Editing a minibinder against Snodgrassella alvi pilin

The target is a pilin, a building block of bacterial surface filaments, from Snodgrassella alvi. The sequence shown may cover just one domain.

Target sequence: MARSQASEASSLAAGLKTQIIDNLQNSNCKSGPNNALDTAIDRQTGKYGVAEIGGTATTGSISANGATGCTITYTVNATKVSSAIASKTLILDVLKNGSLKKNGGTMPDKYIPKAFTI

The starting design is a 91-residue minibinder: SSFRISKYLVPLFVKELKELLKNKKLSKEQREAIEKAYKQIKNGAGIIVLSREEARILLDLLQGVAEKTEAEVDRAIFKKVVEKYLKKLAQ

Co-folded model of the target and the binder:
């Protein structure tokens, strides 16, 4: 149950990664002016949690394993989810090679979707 | 024609323009367009000013280069920027 519910993060993150790529054309992660959060665009609400764009675009490295500076944070709902993951968070770095790497959060490791690297 | 290259992409553009200049088969016109762009982006705040002909020559070359960019995210952004300016030039 918990692992299945947490897998929603992968689906939501894929959508937000596409938005981040669009925003990076202007050196932004978030969609509002001057990297301001635009909740209508930068936030996706799923059945079990909410994913949101964050971070600040890098201006340096071109390494494929380097960070874009952009993040996606998934926050599990407080109710109507497994108690093992309720209110837990996943903080993901978007890397230049397209992968999403865990950079923090409170979700127990055993529930973190395998799609994310560590 | 004026091209604004975001700070995120400037290092990639500098790298790719330098790589293009290593091609010994460039025409005189191709080499001149690349050199003009390289000097401007290396010294400026990500703005390149070219004639319409120079811009078309450069963007056609960059279109091919964008496909070879290793990092998936940067490749996607580079392709979008080149396509944007090619469309703008055609108007």
């Amino acid at each position: 149950m918990a692992r299945s519910q947490a897998s929603e993060a992968s689906s939501l993150a894929a959508g937000l990664k596409t938005q981040i790529i669009d925003n990076l054309q202007n050196s932004n992660c978030k969609s509002g002016p001057n990297n301001a959060l635009d909740t209508a665009i930068d936030r996706q609400t799923g059945k079990y949690g909410v994913a949101e764009i964050g971070g600040t675009a890098t201006t340096g490295s071109i390494s494929a394993n380097g960070a874009t500076g952009c993040t996606i944070t998934y926050t599990v709902n407080a109710t109507k989810v497994s108690s093992a993951i309720a209110s837990k968070t996943l903080i993901l770095d978007v890397l230049k090679n397209g992968s999403l790497k865990k950079n923090g959060g409170t979700m127990p490791d055993k529930y973190i979707p395998k799609a994310f690297t560590i | 024609s004026s091209f604004r290259i975001s700070k995120y992409l400037v290092p990639l553009f500098v790298k790719e323009l330098k790589e293009l200049l290593k091609n010994k088969k460039l025409s005189k016109e191709q080499r001149e367009a690349i050199e003009k762009a390289y000097k401007q982006i290396k010294n400026g705040a990500g703005i390149i000013v070219l004639s319409r002909e120079e811009a078309r020559i450069l963007l056609d070359l960059l279109q091919g280069v964008a496909e070879k960019t290793e990092a998936e995210v940067d490749r996607a952004i580079f392709k979008k920027v080149v396509e944007k300016y090619l469309k703008k030039l055609a108007q």

The site on the target combines a helical face running from K17 to N26, the loop residue S27, loop positions between A57 and T68, and a stretch of strand and loop from V94 to G98. The binder meets it mainly with helix 1, helix 4 and the loops leading into them.

Nothing here has been made or tested, so every structure and binding effect is computed rather than measured. Each candidate is built on, and compared with, the best design so far, called the template.

For E70Q, the predicted change in binding is negligible. Binder E70 sits in the loop before helix 4 and rests against target A64, while glutamine makes no lasting contact. Alanine offers the charge no partner, and the contact appears dispensable. The starting design remains the template.

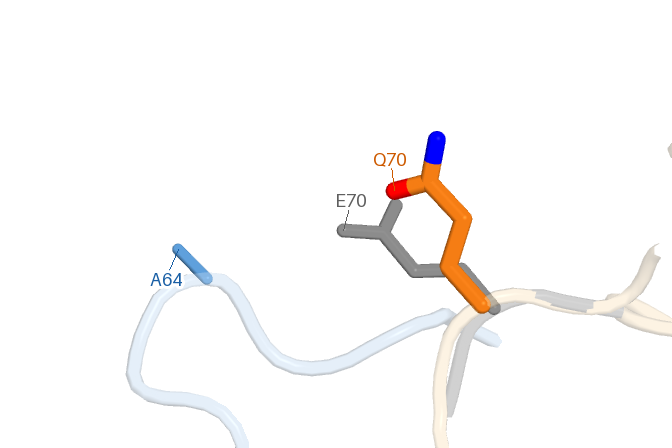
E70Q near target A64, with the old side chain in gray, the new one in orange and target residues in blue. Each close-up shows one of several predicted models, with close polar atoms joined by dashes; the text follows the consensus of the predictions, so the two can differ.

The K15I candidate is predicted to be about as good a binder as the template. Lysine and isoleucine both lie against target I62 from helix 1. The carbon stem of lysine may already supply what this nonpolar contact needs, and the edit is set aside.

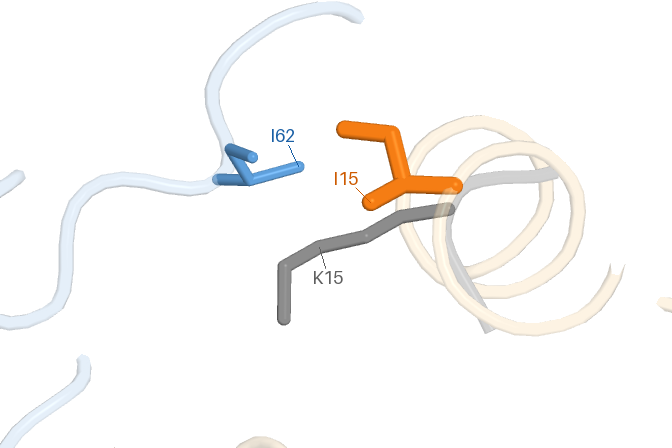
K15I beside target I62.

After Y8I, the binder is expected to show a large loss in affinity. In helix 1, binder Y8 presses against target L24, S27 and T68, and hydrogen bonds to target K96 through its side chain and target S27 through its backbone. With isoleucine, no reliable bound arrangement emerges. A short, branched side chain probably cannot span this surface, and it has no polar tip.

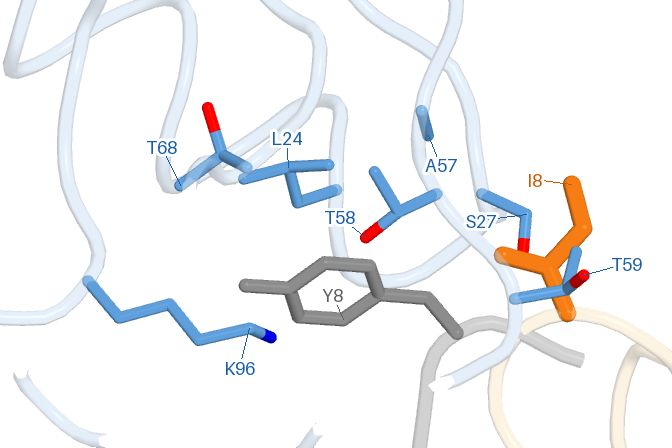
Y8I overlaid on the template's pose, near target L24, S27, T68 and K96.

The computed effect of Y8L on binding is strongly unfavorable. Leucine branches farther from the backbone than isoleucine and generally suits helices better, yet the binder again cannot be placed with confidence. Hydrophobicity alone does not seem to replace tyrosine.

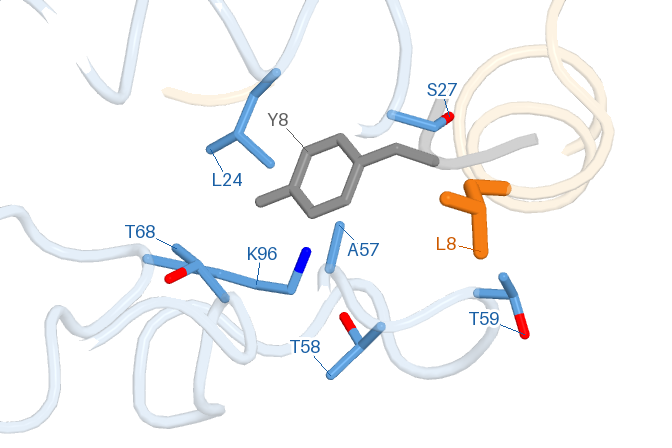
Y8L overlaid on the template's pose, near target L24, S27, T68 and K96.

Y8E is predicted to reduce affinity sharply. Glutamate could in principle pair with target K96, but the model finds no dependable complex. It also gives up the broad ring that lies against target L24 and T68, a plausible cost.

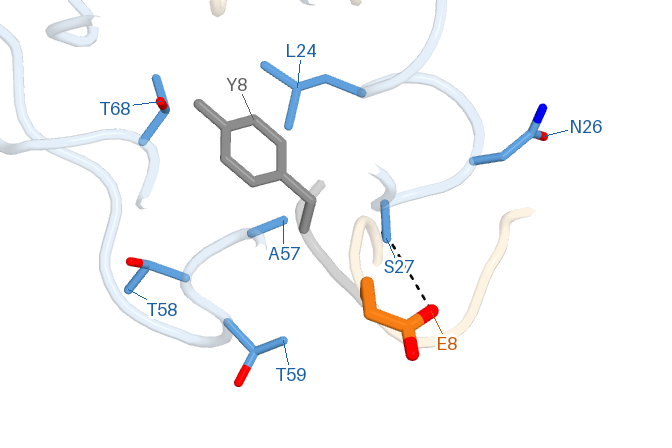
Y8E near target L24, S27 and T68.

Following V73F, the binder is predicted to bind more weakly. Binder V73, in helix 4, touches target I21 and K96 and shares a backbone hydrogen bond with the latter. Phenylalanine keeps all this and reaches target K17, I20, L24, T68, V94 and G98, while binder K80 picks up target I21. The added contacts do not account for a loss, though the rigid ring may be too bulky to sit comfortably. The template keeps valine.

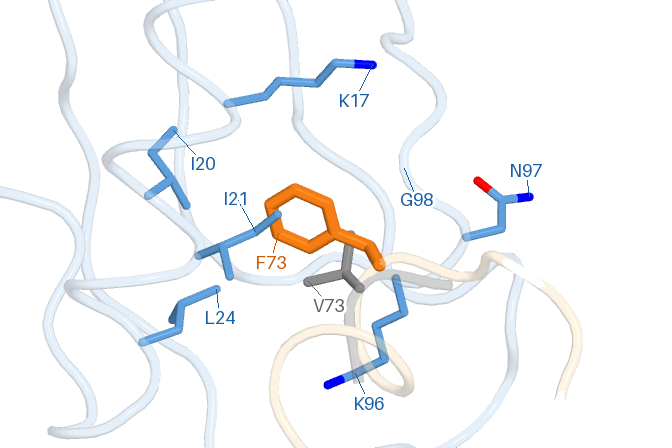
V73F among target K17, I20, I21, L24, K96 and G98.

For Y8F, the computed change in binding is a large decrease. Phenylalanine keeps the ring and lacks only the hydroxyl, yet it yields no trustworthy pose. This points to the hydroxyl, and presumably its hydrogen bond to target K96, as an important part of what tyrosine provides.

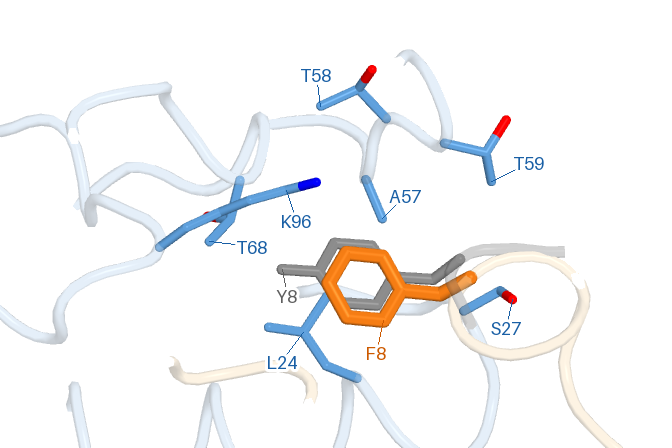
Y8F near target L24, S27, T68 and K96.

The P11H candidate is modelled as roughly equivalent to the template in affinity. Binder P11, in helix 1, lies against target G60. Histidine preserves that contact and adds a hydrogen bond to the glycine's backbone. Such a bond may do little more than replace one made with water, and the edit is not kept.

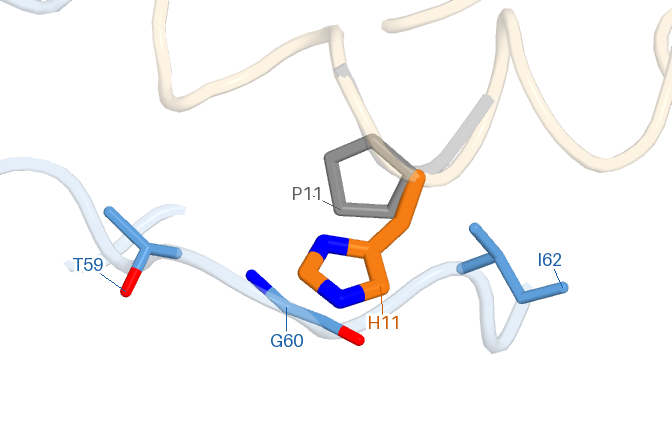
P11H beside target T59, G60 and I62.

After Y8Q, the binder is expected to fall far below the template in affinity. Glutamine can form hydrogen bonds, but it leaves the binding pose unresolved. Together, the edits at this position suggest that tyrosine works by presenting a polar group at the end of a rigid, flat ring. Y8 stays.

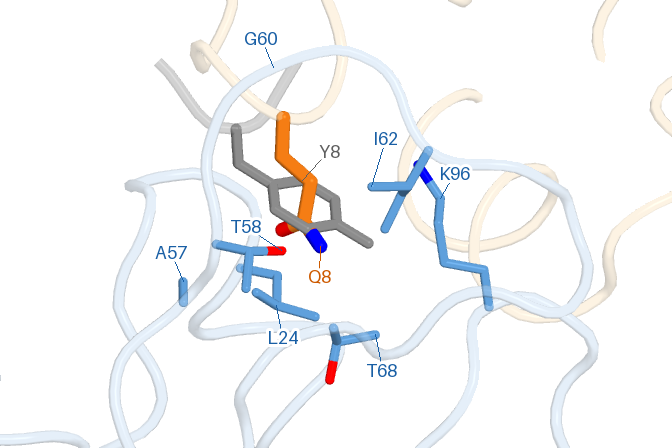
Y8Q near target L24, I62, T68 and K96.

The predicted effect of T69I on binding is favorable. Binder position 69 lies in the loop before helix 4, and neither threonine nor isoleucine holds a steady contact with the target, so contacts do not explain the gain. Swapping a hydroxyl for more hydrocarbon might help settle the loop, but that is conjecture. This candidate becomes the template, and later candidates carry I69.

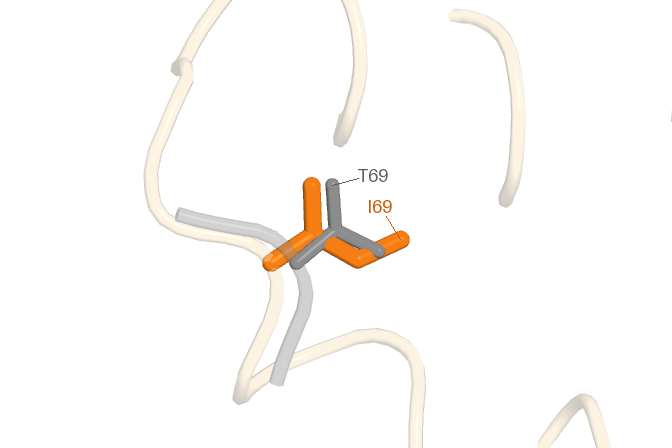
T69I, with no target residue near enough to be drawn.

I77E is computed to reduce affinity. Binder I77, in helix 4, sits against target I21, L24 and Q25. Glutamate still touches the first two and forms hydrogen bonds with Q25, but binder S6 loses its bonds to the backbone of target Q25 and to target S27. A charge is probably a poor substitute for isoleucine's fit on this largely nonpolar patch, and the edit is dropped.

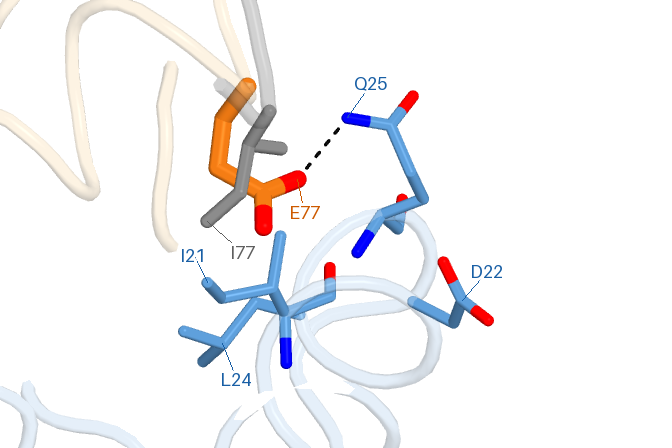
I77E against target I21, D22, L24 and Q25.

Following A76E, the binder is predicted to bind about as strongly as before. Both alanine and glutamate only graze target I21 from helix 4. The longer, charged side chain is presumably free to point into water, and the template is unchanged.

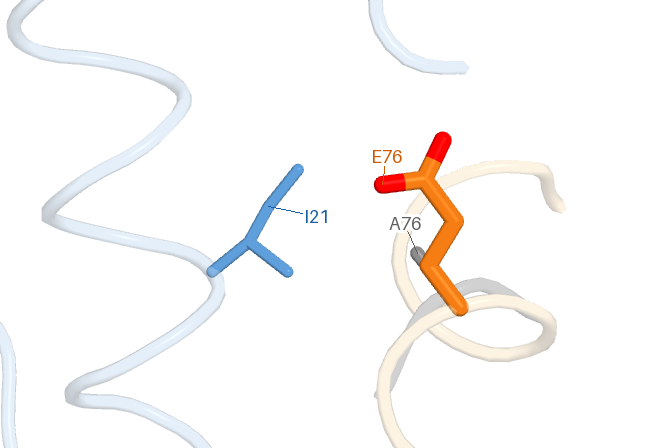
A76E near target I21.

For L12E, the modelled change in binding is essentially nil. Binder L12, in helix 1, just brushes target I62, as does glutamate. So marginal a contact seems to care little whether the side chain is oily or charged. The template keeps leucine.

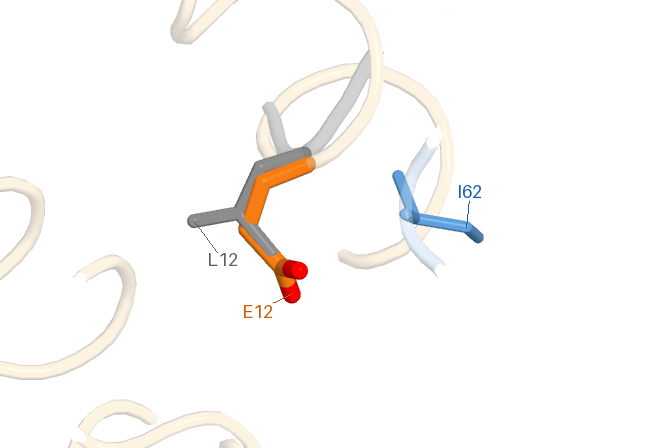
L12E near target I62.

The A71D candidate is predicted to be a much weaker binder than the template. Binder A71, in the loop before helix 4, nestles against target A64 and K96. Aspartate touches target K96 and N97 instead and forms no salt bridge. Binder Y8 now lies against target K96 but no longer hydrogen bonds to it. The larger, charged group may disturb the arrangement around that lysine, which would fit the sensitivity seen with Y8F. Alanine stays.

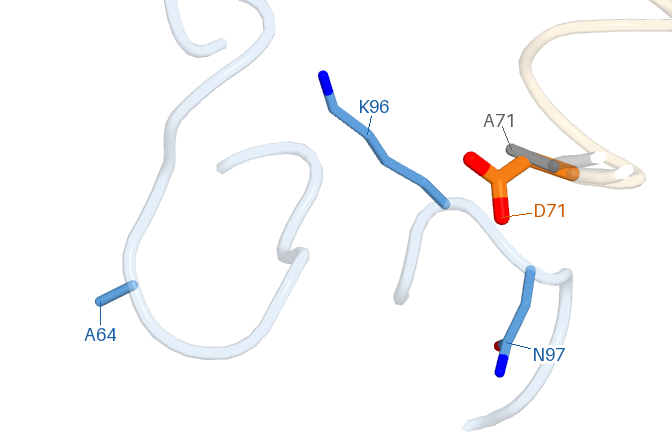
A71D among target A64, K96 and N97.

After S6D, the binder is expected to roughly match the template in affinity. Binder S6, in the loop before helix 1, touches target N26 and hydrogen bonds to target S27 and the backbone of target Q25. Aspartate, normally an acceptor only, loses the Q25 bond but keeps the rest, and both it and binder K7 pack against target S27. The changes appear to balance, and serine is retained.

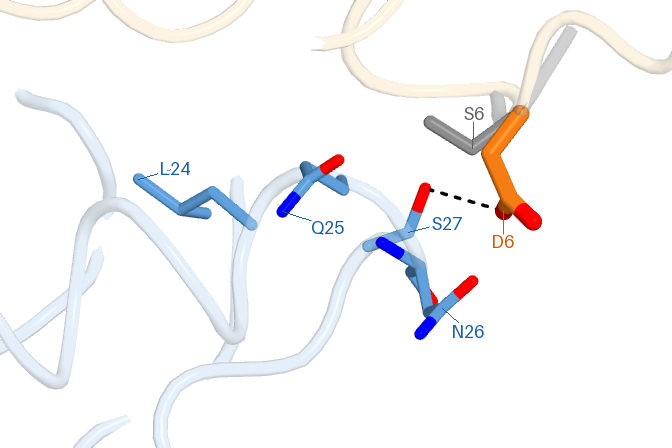
S6D beside target Q25, N26 and S27.

The computed effect of V73L on binding is favorable. Leucine retains valine's contacts with target I21 and K96, including the backbone hydrogen bond, and extends to target K17 and G98. Binder D74 also gains a backbone hydrogen bond with target K96. Leucine likely fills the space better than valine without the bulk of phenylalanine, and it is well suited to a helix. This candidate becomes the template.

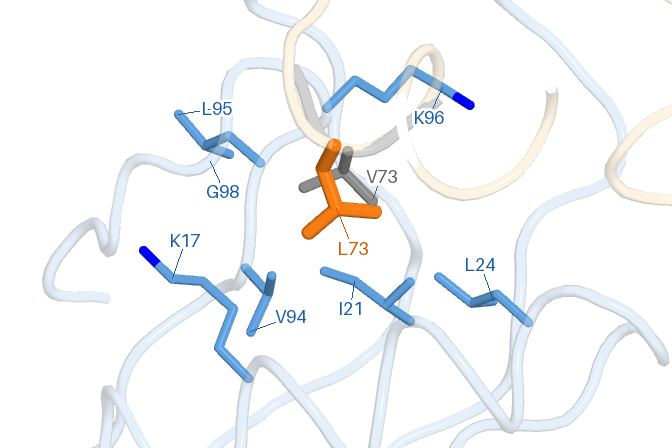
V73L among target K17, I21, L24, K96 and G98.

I77L is predicted to reduce affinity. Leucine meets the same target residues as isoleucine, I21, L24 and Q25, but its neighbors rearrange. Binder L73 trades target K17 and G98 for target T68, and binder A76 loses target I21. Meanwhile, binder S6 gains a hydrogen bond to the backbone of target L24, and binder Y8 packs against target K96. Moving the side chain's branch may shift how helix 4 sits, suggesting that shape matters here as well as hydrophobicity. The edit is not kept.

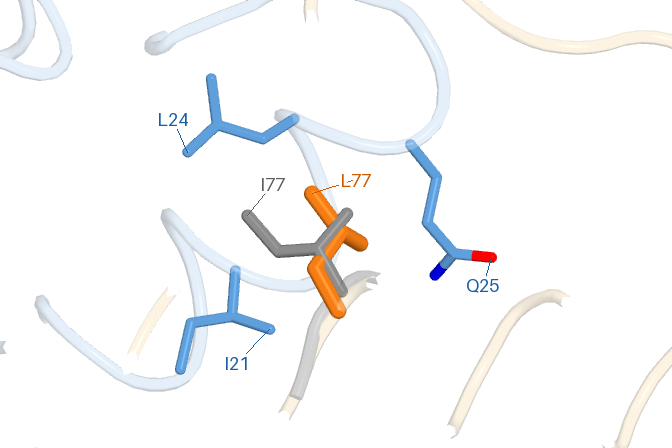
I77L against target I21, L24 and Q25.

The best design overall is T69I/V73L, predicted to bind far better than the starting design, with a confidently modelled interface.

Final sequence: SSFRISKYLVPLFVKELKELLKNKKLSKEQREAIEKAYKQIKNGAGIIVLSREEARILLDLLQGVAEKIEAELDRAIFKKVVEKYLKKLAQ

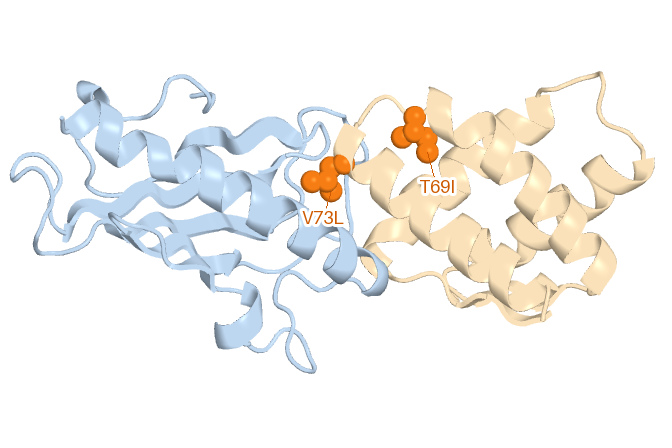
The final complex, with the target in pale blue, the binder in pale orange and the T69I/V73L side chains as orange spheres.

The predictions favor a binder organized around target K96 and the helical patch of target I21, L24 and Q25. Binder position 8 calls for tyrosine, with its ring against target L24, S27 and T68 and its hydroxyl bonded to target K96. Binder residues 72 to 74 hold that lysine through backbone hydrogen bonds, and binder D74 adds a salt bridge. Binder position 73 does best with a medium-sized aliphatic side chain, leucine, and position 77 with isoleucine. Small, neutral alanine suits binder position 71, and isoleucine is preferred at 69 for reasons the contacts leave open. Binder K80 also forms a salt bridge with target D22, though no candidate tests it.

The predictions argue against replacing binder Y8, placing phenylalanine at binder position 73, putting an acid at 71 or 77, or swapping I77 even for leucine. Binder positions 6, 11, 12, 15, 70 and 76 each tolerate the edit tried without a predicted gain. On this target, added contacts or hydrogen bonds appear to count for less than a close fit that leaves the neighboring interactions intact.